The nanobody in this tutorial covers a helical face of its target, lined with aromatic and basic side chains, and reaches onto the neighbouring loops and strand. The target is a bacterial polymerase beta nucleotidyltransferase domain-containing protein, or possibly one domain of it.

Target sequence: MNELHKIKQIIIRVLEKENFSCEEVILFGSRARKDFREDSDWDILVIVKEGLNHEQKKKLWYEIYTALHKEFPISSFDLILKSKSVYEEEKLVVNTISNEAYIEGIKL

Starting nanobody: EVQLVESGGGLVQAGGSLGLSCSASGLTFSDYFMGWYRQAPGKQREFVARIDPGGTTYYADTVKGRFTISRDNAKNTVYLQMNSLKPEDTAVYYCSSKGYPSPKYWGQGTLVTVSS

Backbone model:
Amino acid sequence: MNELHKIKQIIIRVLEKENFSCEEVILFGSRARKDFREDSDWDILVIVKEGLNHEQKKKLWYEIYTALHKEFPISSFDLILKSKSVYEEEKLVVNTISNEAYIEGIKL
Amino acid sequence: EVQLVESGGGLVQAGGSLGLSCSASGLTFSDYFMGWYRQAPGKQREFVARIDPGGTTYYADTVKGRFTISRDNAKNTVYLQMNSLKPEDTAVYYCSSKGYPSPKYWGQGTLVTVSS
Repeated sequence: MNELHKIKQIIIRVLEKENFSCEEVILFGSRARKDFREDSDWDILVIVKEGLNHEQKKKLWYEIYTALHKEFPISSFDLILKSKSVYEEEKLVVNTISNEAYIEGIKL
Repeated sequence: EVQLVESGGGLVQAGGSLGLSCSASGLTFSDYFMGWYRQAPGKQREFVARIDPGGTTYYADTVKGRFTISRDNAKNTVYLQMNSLKPEDTAVYYCSSKGYPSPKYWGQGTLVTVSS
């Protein structure tokens, strides 16, 4: 049971509390590539099954970010939320976060 | 544009105290996670303290019990009260901010020197 497993479980718990369903959680960026500094952010893409408007994204972002820092107070996170439909459309479009996550991300 | 401006750094004797401030502009301050980091010469920047929008605080083990982070949302300001200072606390102290959907922002830093 590693940090990544705990990160996923926290995210699922928050999503379920707010009546959203987790499709996938993907670690990307320098930590997925293993070329990070100690103070590098954890870049996390959270994919939810349902559609998300701006206000829902903001609320979920805040709730997830708070819950993650409660468990991992020293770590810094760069958290991005996307619906499954947006992720599926974007993952083959170069220079998107979804493409980066798709190519080199680690599914948690 | 987001700007974070630290102040309060200076020279202090070991065992002494010093208060740092960070004024924030260009953001909705009450929504932001605010933090302090420090960097000693030749070392990597390290986490010192963080305060959530709701006021919950977190500290690095090396400063726990000696440092206190606080915020004043009416003044758009985050504070770091540093007590029982040690020479190892000598560093440039940086204010940071993180909120939705902005990238992480950093201040210019303020130097704290703790003499033995």

Every structure here is a model, and every gain, loss or tie is calculated rather than measured. Residues are numbered sequentially along each chain, without an antibody numbering scheme. Each round makes swaps in the best binder so far, the incumbent, and is judged against it.

## Round 1

In the binder, CDR1's Phe33 lies against target Trp61, Tyr65 and Thr66, and CDR2's Pro53 against target Tyr62. What do p.Phe33Leu and p.Pro53Tyr do?

Prediction: Binding is much weaker, and no reliable complex emerges. Leucine may cover the aromatic patch less well, or tyrosine may crowd proline's spot.

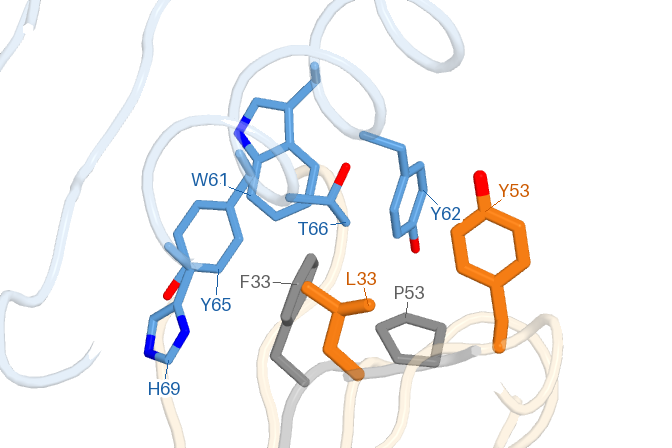
The swaps p.Phe33Leu and p.Pro53Tyr near target Trp61, Tyr62 and Tyr65, with old side chains gray, new ones orange and target residues blue. Only one of the repeated predictions is pictured each time, with dashes for its possible hydrogen bonds; only those that persist from model to model count as bonds in the text.

## Round 2

Binder Asp31, in CDR1, forms a salt bridge with target Lys58, while binder Pro53 rests on target Tyr62. How do p.Asp31Gln and p.Pro53Val fare?

Prediction: The pair is harmless but brings no gain, so the incumbent stays. Gln31 hydrogen-bonds to target Lys58 and, through backbone, to Tyr62, perhaps offsetting the lost bridge. Compact Val53 keeps proline's contact.

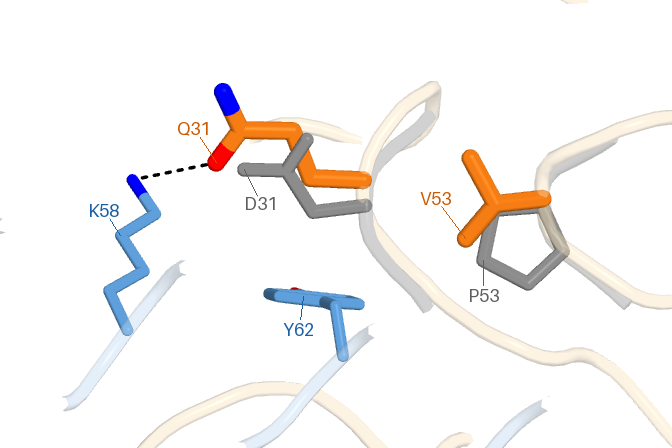
The swaps p.Asp31Gln and p.Pro53Val beside target Lys58 and Tyr62.

## Round 3

In CDR2, Gly54 grazes target Tyr62, and Tyr58 meets target His69, Lys70 and Pro73. CDR3's Tyr100 nestles among target His54, Lys57, Lys58 and Trp61. What follows from p.Gly54Ala, p.Tyr58Phe and p.Tyr100Gln?

Prediction: Affinity decreases sharply, leaving the binder's placement uncertain. Glutamine is a plausible culprit, since it offers no ring to the target's tryptophan and lysine stems.

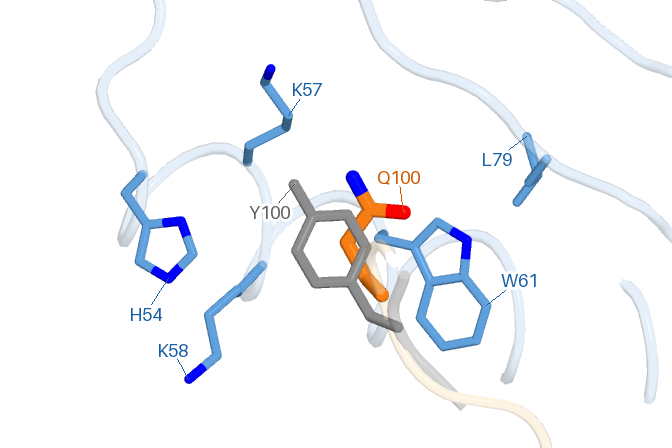
The swap p.Tyr100Gln among target His54, Lys57, Lys58 and Trp61.

## Round 4

The same binder residues, facing target Tyr62, the His69 region and the Trp61 region respectively, now undergo p.Gly54His, p.Tyr58Arg and p.Tyr100Met. How does the binder respond?

Prediction: The set is very harmful and yields no trustworthy model. Flexible methionine may substitute poorly for a flat ring, though histidine's bulk or an arginine near target Lys70 could also matter.

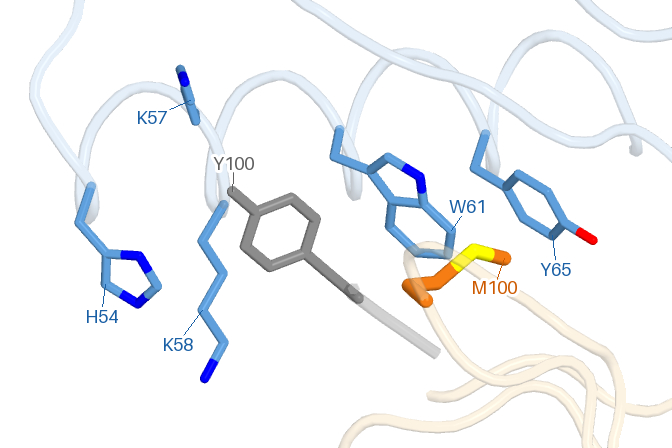
The swap p.Tyr100Met, laid onto the earlier design's pose, near target His54, Lys57, Lys58 and Trp61.

## Round 5

CDR2's Arg50 leans on target His69 and hydrogen-bonds to the backbone of target Pro73. Binder Tyr100 borders target Trp61. What about p.Arg50Met with p.Tyr100Val?

Prediction: The swaps severely impair binding, and the model finds no convincing fit. Methionine cannot donate arginine's hydrogen bond, and valine has less reach than tyrosine, so either could be responsible.

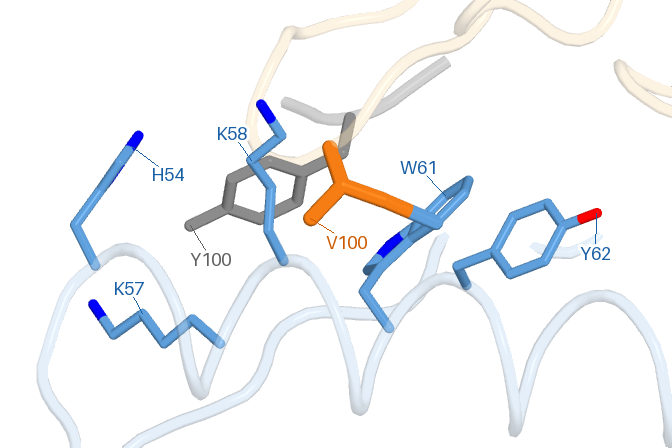
The swap p.Tyr100Val facing target His54, Lys57, Lys58 and Trp61.

## Round 6

Binder Phe33 and Tyr100 both touch target Trp61, and binder Arg50 holds the target's backbone at Pro73. Where do p.Phe33Leu, p.Arg50Glu and p.Tyr100Thr lead?

Prediction: The variant binds far more weakly, with no dependable geometry. It loses aromatic surface and puts an acid where a hydrogen-bond donor was, and the likely costs cannot be separated.

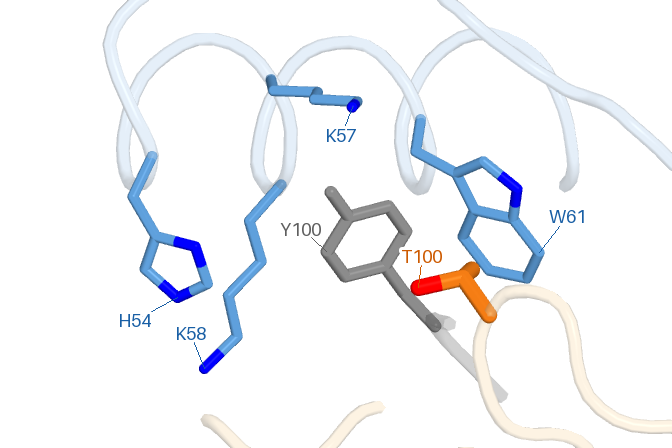
The swap p.Tyr100Thr near target His54, Lys57, Lys58 and Trp61.

## Round 7

CDR3's Lys104 hydrogen-bonds to target Ser76, while binder Gly54 skims target Tyr62. What is the effect of p.Gly54Ala and p.Lys104Arg?

Prediction: Affinity increases, and this becomes the incumbent. Arg104 forms a salt bridge with target Asp41 and a hydrogen bond with Tyr65, whereas Ala54 remains peripheral. Arginine's longer reach and forked tip probably help, although neither swap is tried alone.

In the framework, binder Tyr37 gains a hydrogen bond to target Ser76, and binder Arg45 a salt bridge to target Asp39. Binder Lys98 settles against target Asp78, while binder Phe33 loses target Thr66.

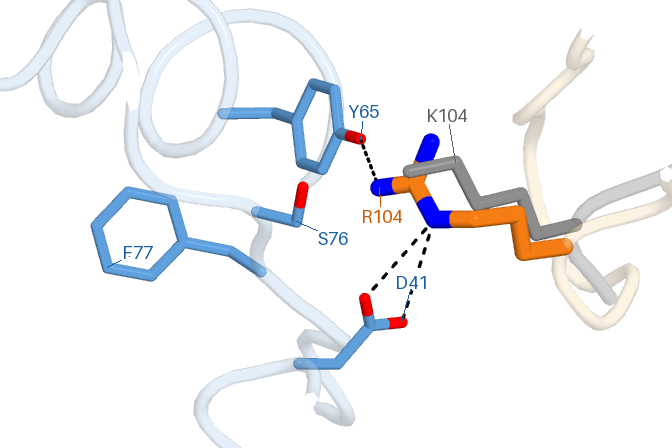
The swap p.Lys104Arg near target Asp41, Tyr65 and Ser76.

## Round 8

Binder Arg50 now bonds to the target's backbone at Pro73 and Ser75. Binder Pro53 meets target Tyr62, and binder Tyr58 meets target His69 and Pro73. How do p.Arg50Lys, p.Pro53Phe and p.Tyr58Leu compare?

Prediction: They are strongly harmful, and the binder has no well-defined position. Lysine keeps the charge but may not span the same backbone groups, and a ring at binder position 53 may be too large.

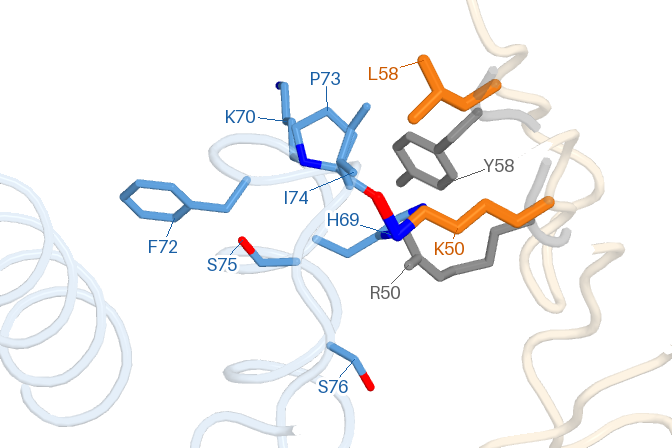
The swaps p.Arg50Lys and p.Tyr58Leu near target His69, Pro73 and Ser75.

## Round 9

CDR2's Asp52 brushes target Thr66. CDR3's Lys98 runs along target Trp61 and Tyr65 and forms a salt bridge with Asp78. What comes of p.Asp52Asn and p.Lys98Met?

Prediction: Affinity decreases steeply, and no credible complex is found. Methionine resembles lysine's stem but lacks its charge, which may leave target Asp78 without a partner.

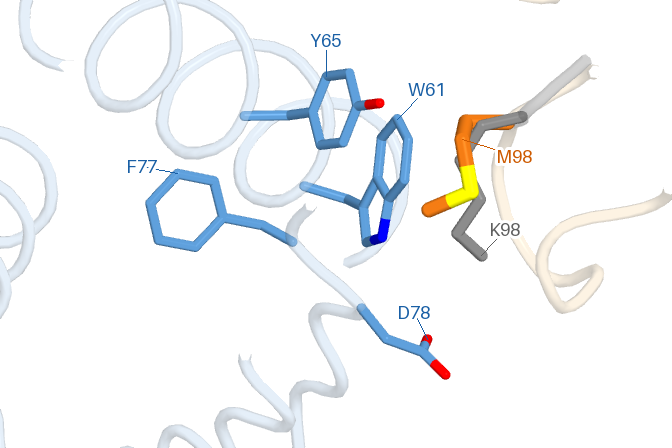
The swap p.Lys98Met beside target Trp61, Tyr65 and Asp78.

## Round 10

Binder Asp31 pairs with target Lys58, and binder Lys98 with target Asp78. Binder Phe33 touches target Trp61, Tyr62 and Tyr65. What do p.Asp31Leu, p.Phe33Leu and p.Lys98Arg bring?

Prediction: Binding is greatly impaired, and the docking is unreliable. Leu33 again appears in a losing set, but the removed acid or arginine's bulkier tip could share the blame.

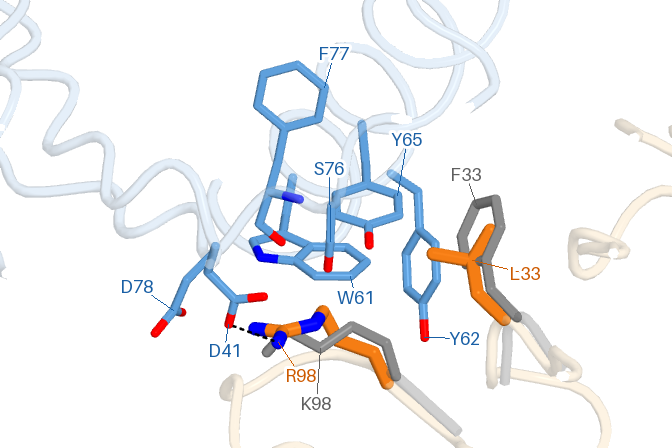
The swaps p.Lys98Arg and p.Phe33Leu near target Trp61, Tyr62, Tyr65 and Asp78.

## Round 11

Binder Asp52 makes only glancing contact with target Thr66, as CDR3's Gly99 does with target Trp61. How do p.Asp52Glu and p.Gly99Tyr turn out?

Prediction: The variant binds much more tightly and takes over as incumbent. Tyr99 lies against target Trp61, plausibly filling space that glycine left empty, while Glu52 only skims target Thr66 and His69. Binder Phe33 regains target Thr66, and binder Asp31 loses its salt bridge. The ring is the likelier contributor, but it is not isolated.

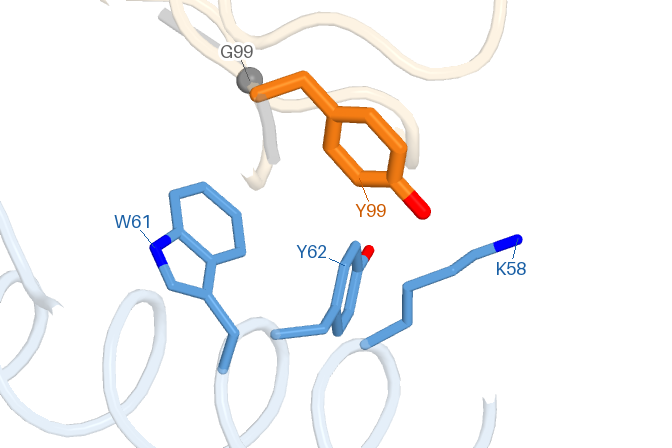
The swap p.Gly99Tyr near target Lys58, Trp61 and Tyr62.

## Round 12

Binder Tyr99 rests on target Trp61, and binder Arg104 links target Asp41 and Tyr65. What happens with p.Tyr99Asn and p.Arg104Phe?

Prediction: The pair is very harmful. Asn99 hardly reaches target Trp61, and Phe104 sits against target Asp41 and Ser76 without arginine's polar bonds. Those losses seem to outweigh the end of a like-charge encounter between binder Arg45 and target Arg37.

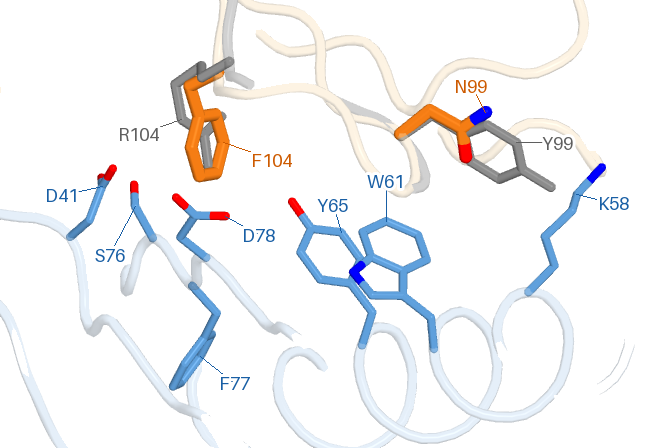
The swaps p.Arg104Phe and p.Tyr99Asn near target Asp41, Trp61, Tyr65 and Ser76.

## Round 13

Binder Pro53 adjoins target Tyr62, and binder Arg104 bonds to target Asp41 and Tyr65. How does p.Pro53Val fare alongside p.Arg104Ala?

Prediction: Binding is far weaker, with no firm placement. Val53 is tolerated in round 2, albeit in a different background, so suspicion falls on Ala104, which can make neither of arginine's bonds.

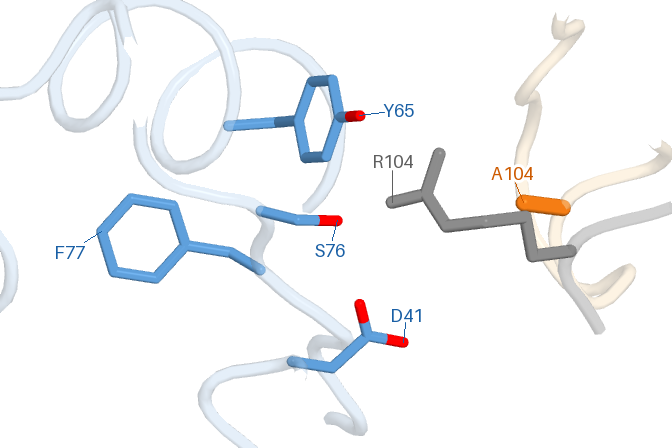
The swap p.Arg104Ala near target Asp41, Tyr65 and Ser76.

## Round 14

Binder Tyr58 contacts target His69, Lys70 and Pro73, and binder Tyr100 contacts target Lys57, Lys58 and Trp61. CDR3's Pro101 has no lasting partner. What do p.Tyr58Gln, p.Tyr100Phe and p.Pro101Gly do?

Prediction: Together they improve binding, giving a new incumbent. Phe100 keeps tyrosine's neighbours and also reaches target His54, suggesting that the ring matters more than the hydroxyl. Gln58 retains only target Pro73, Gly101 has no steady contact, and binder Lys98 leaves target Trp61. The contacts alone do not clearly explain the gain.

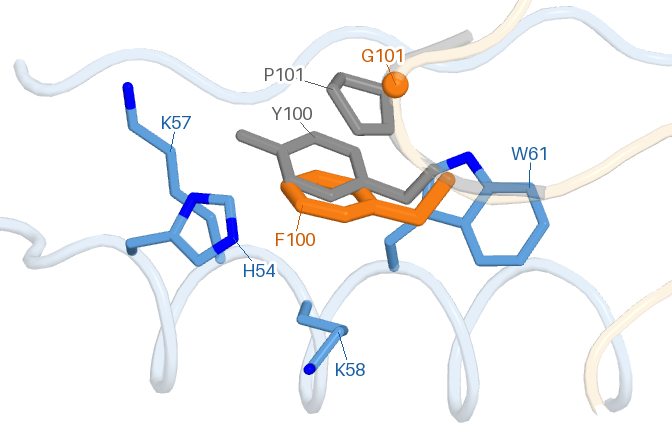
The swaps p.Tyr100Phe and p.Pro101Gly near target His54, Lys57, Lys58 and Trp61.

## Round 15

CDR2's Tyr59 grazes target Ile74, binder Tyr99 meets target Trp61, and binder Arg104 holds target Asp41 and Tyr65. What results from p.Tyr59Ile, p.Tyr99Phe and p.Arg104Thr?

Prediction: Affinity decreases. Phe99 lies against target Lys58 and Trp61, but Ile59 finds no stable partner and Thr104 scarcely reaches target Asp41. Binder Lys98 trades its packing against target Asp78 for Trp61, and binder Arg45 loses target Asp39. A weaker hold on the target's acids is the likely cost.

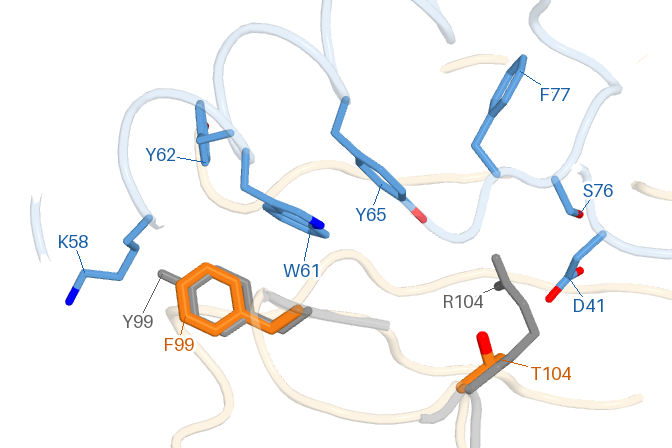
The swaps p.Tyr99Phe and p.Arg104Thr near target Asp41, Lys58, Trp61 and Tyr65.

## Round 16

Binder Glu52 now sits against target Thr66, and binder Pro53 against target Tyr62. What is the effect of p.Glu52Asp and p.Pro53Tyr?

Prediction: The swaps badly impair binding, and no reliable structure results. Earlier incumbents dock well with Asp52, whereas every variant with a ring at position 53 loses, so crowding by tyrosine seems more likely.

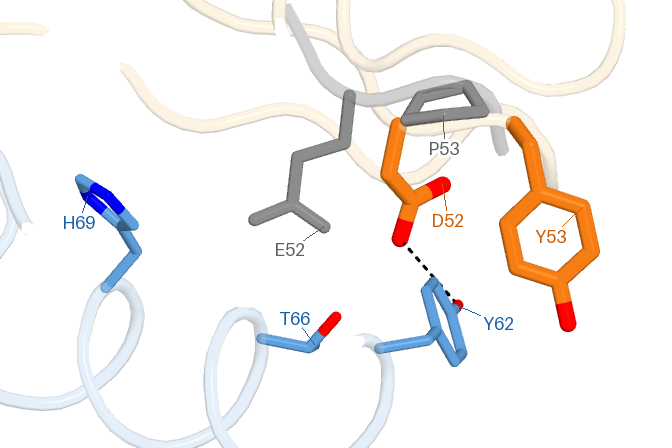
The swaps p.Glu52Asp and p.Pro53Tyr near target Tyr62, Thr66 and His69.

## The resulting design

The best design comes from round 14. It carries p.Gly54Ala and p.Lys104Arg, then p.Asp52Glu and p.Gly99Tyr, then p.Tyr58Gln, p.Tyr100Phe and p.Pro101Gly. It is predicted to bind far more tightly than the starting nanobody, with a confidently modelled interface.

Final sequence: EVQLVESGGGLVQAGGSLGLSCSASGLTFSDYFMGWYRQAPGKQREFVARIEPAGTTQYADTVKGRFTISRDNAKNTVYLQMNSLKPEDTAVYYCSSKYFGSPRYWGQGTLVTVSS

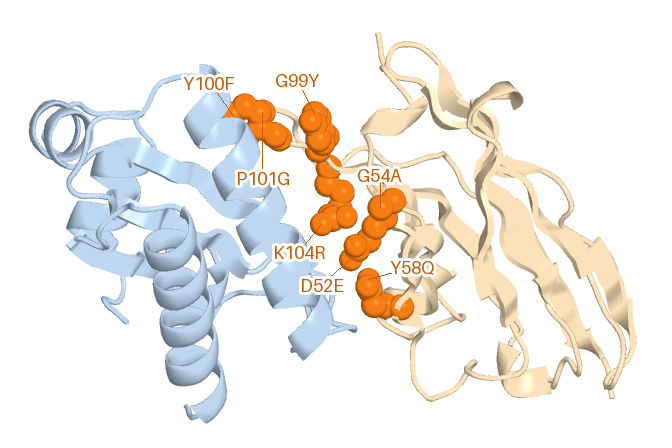
The whole final complex, with the target pale blue, the binder pale orange and the side chains that differ from the start as orange spheres.

## What the predictions favor

Since swaps always come in groups, these preferences are inferences. On the target's helix, the predictions favor aromatic cover around Trp61, supplied by binder Phe33, Tyr99 and Phe100. Next to target Tyr62, binder position 53 suits something compact, such as proline or valine.

The target's acids call for positive partners: binder Arg104 for Asp41, Lys98 for Asp78 and Arg45 for Asp39. Binder Arg50 supplies hydrogen bonds to the target's backbone at Pro73 and Ser75. The framework adds support, with Tyr37, Gln44 and Phe47 meeting target Ser76, Glu38 and Ile74 respectively. Binder position 58 can do without its ring, and the salt bridge from binder Asp31 appears dispensable.

In the binder, the predictions argue against non-aromatic side chains at 33, 99 and 100, bulky rings at 53, and uncharged residues at 104. They also discourage replacing Arg50 or Lys98, even with a residue of the same charge.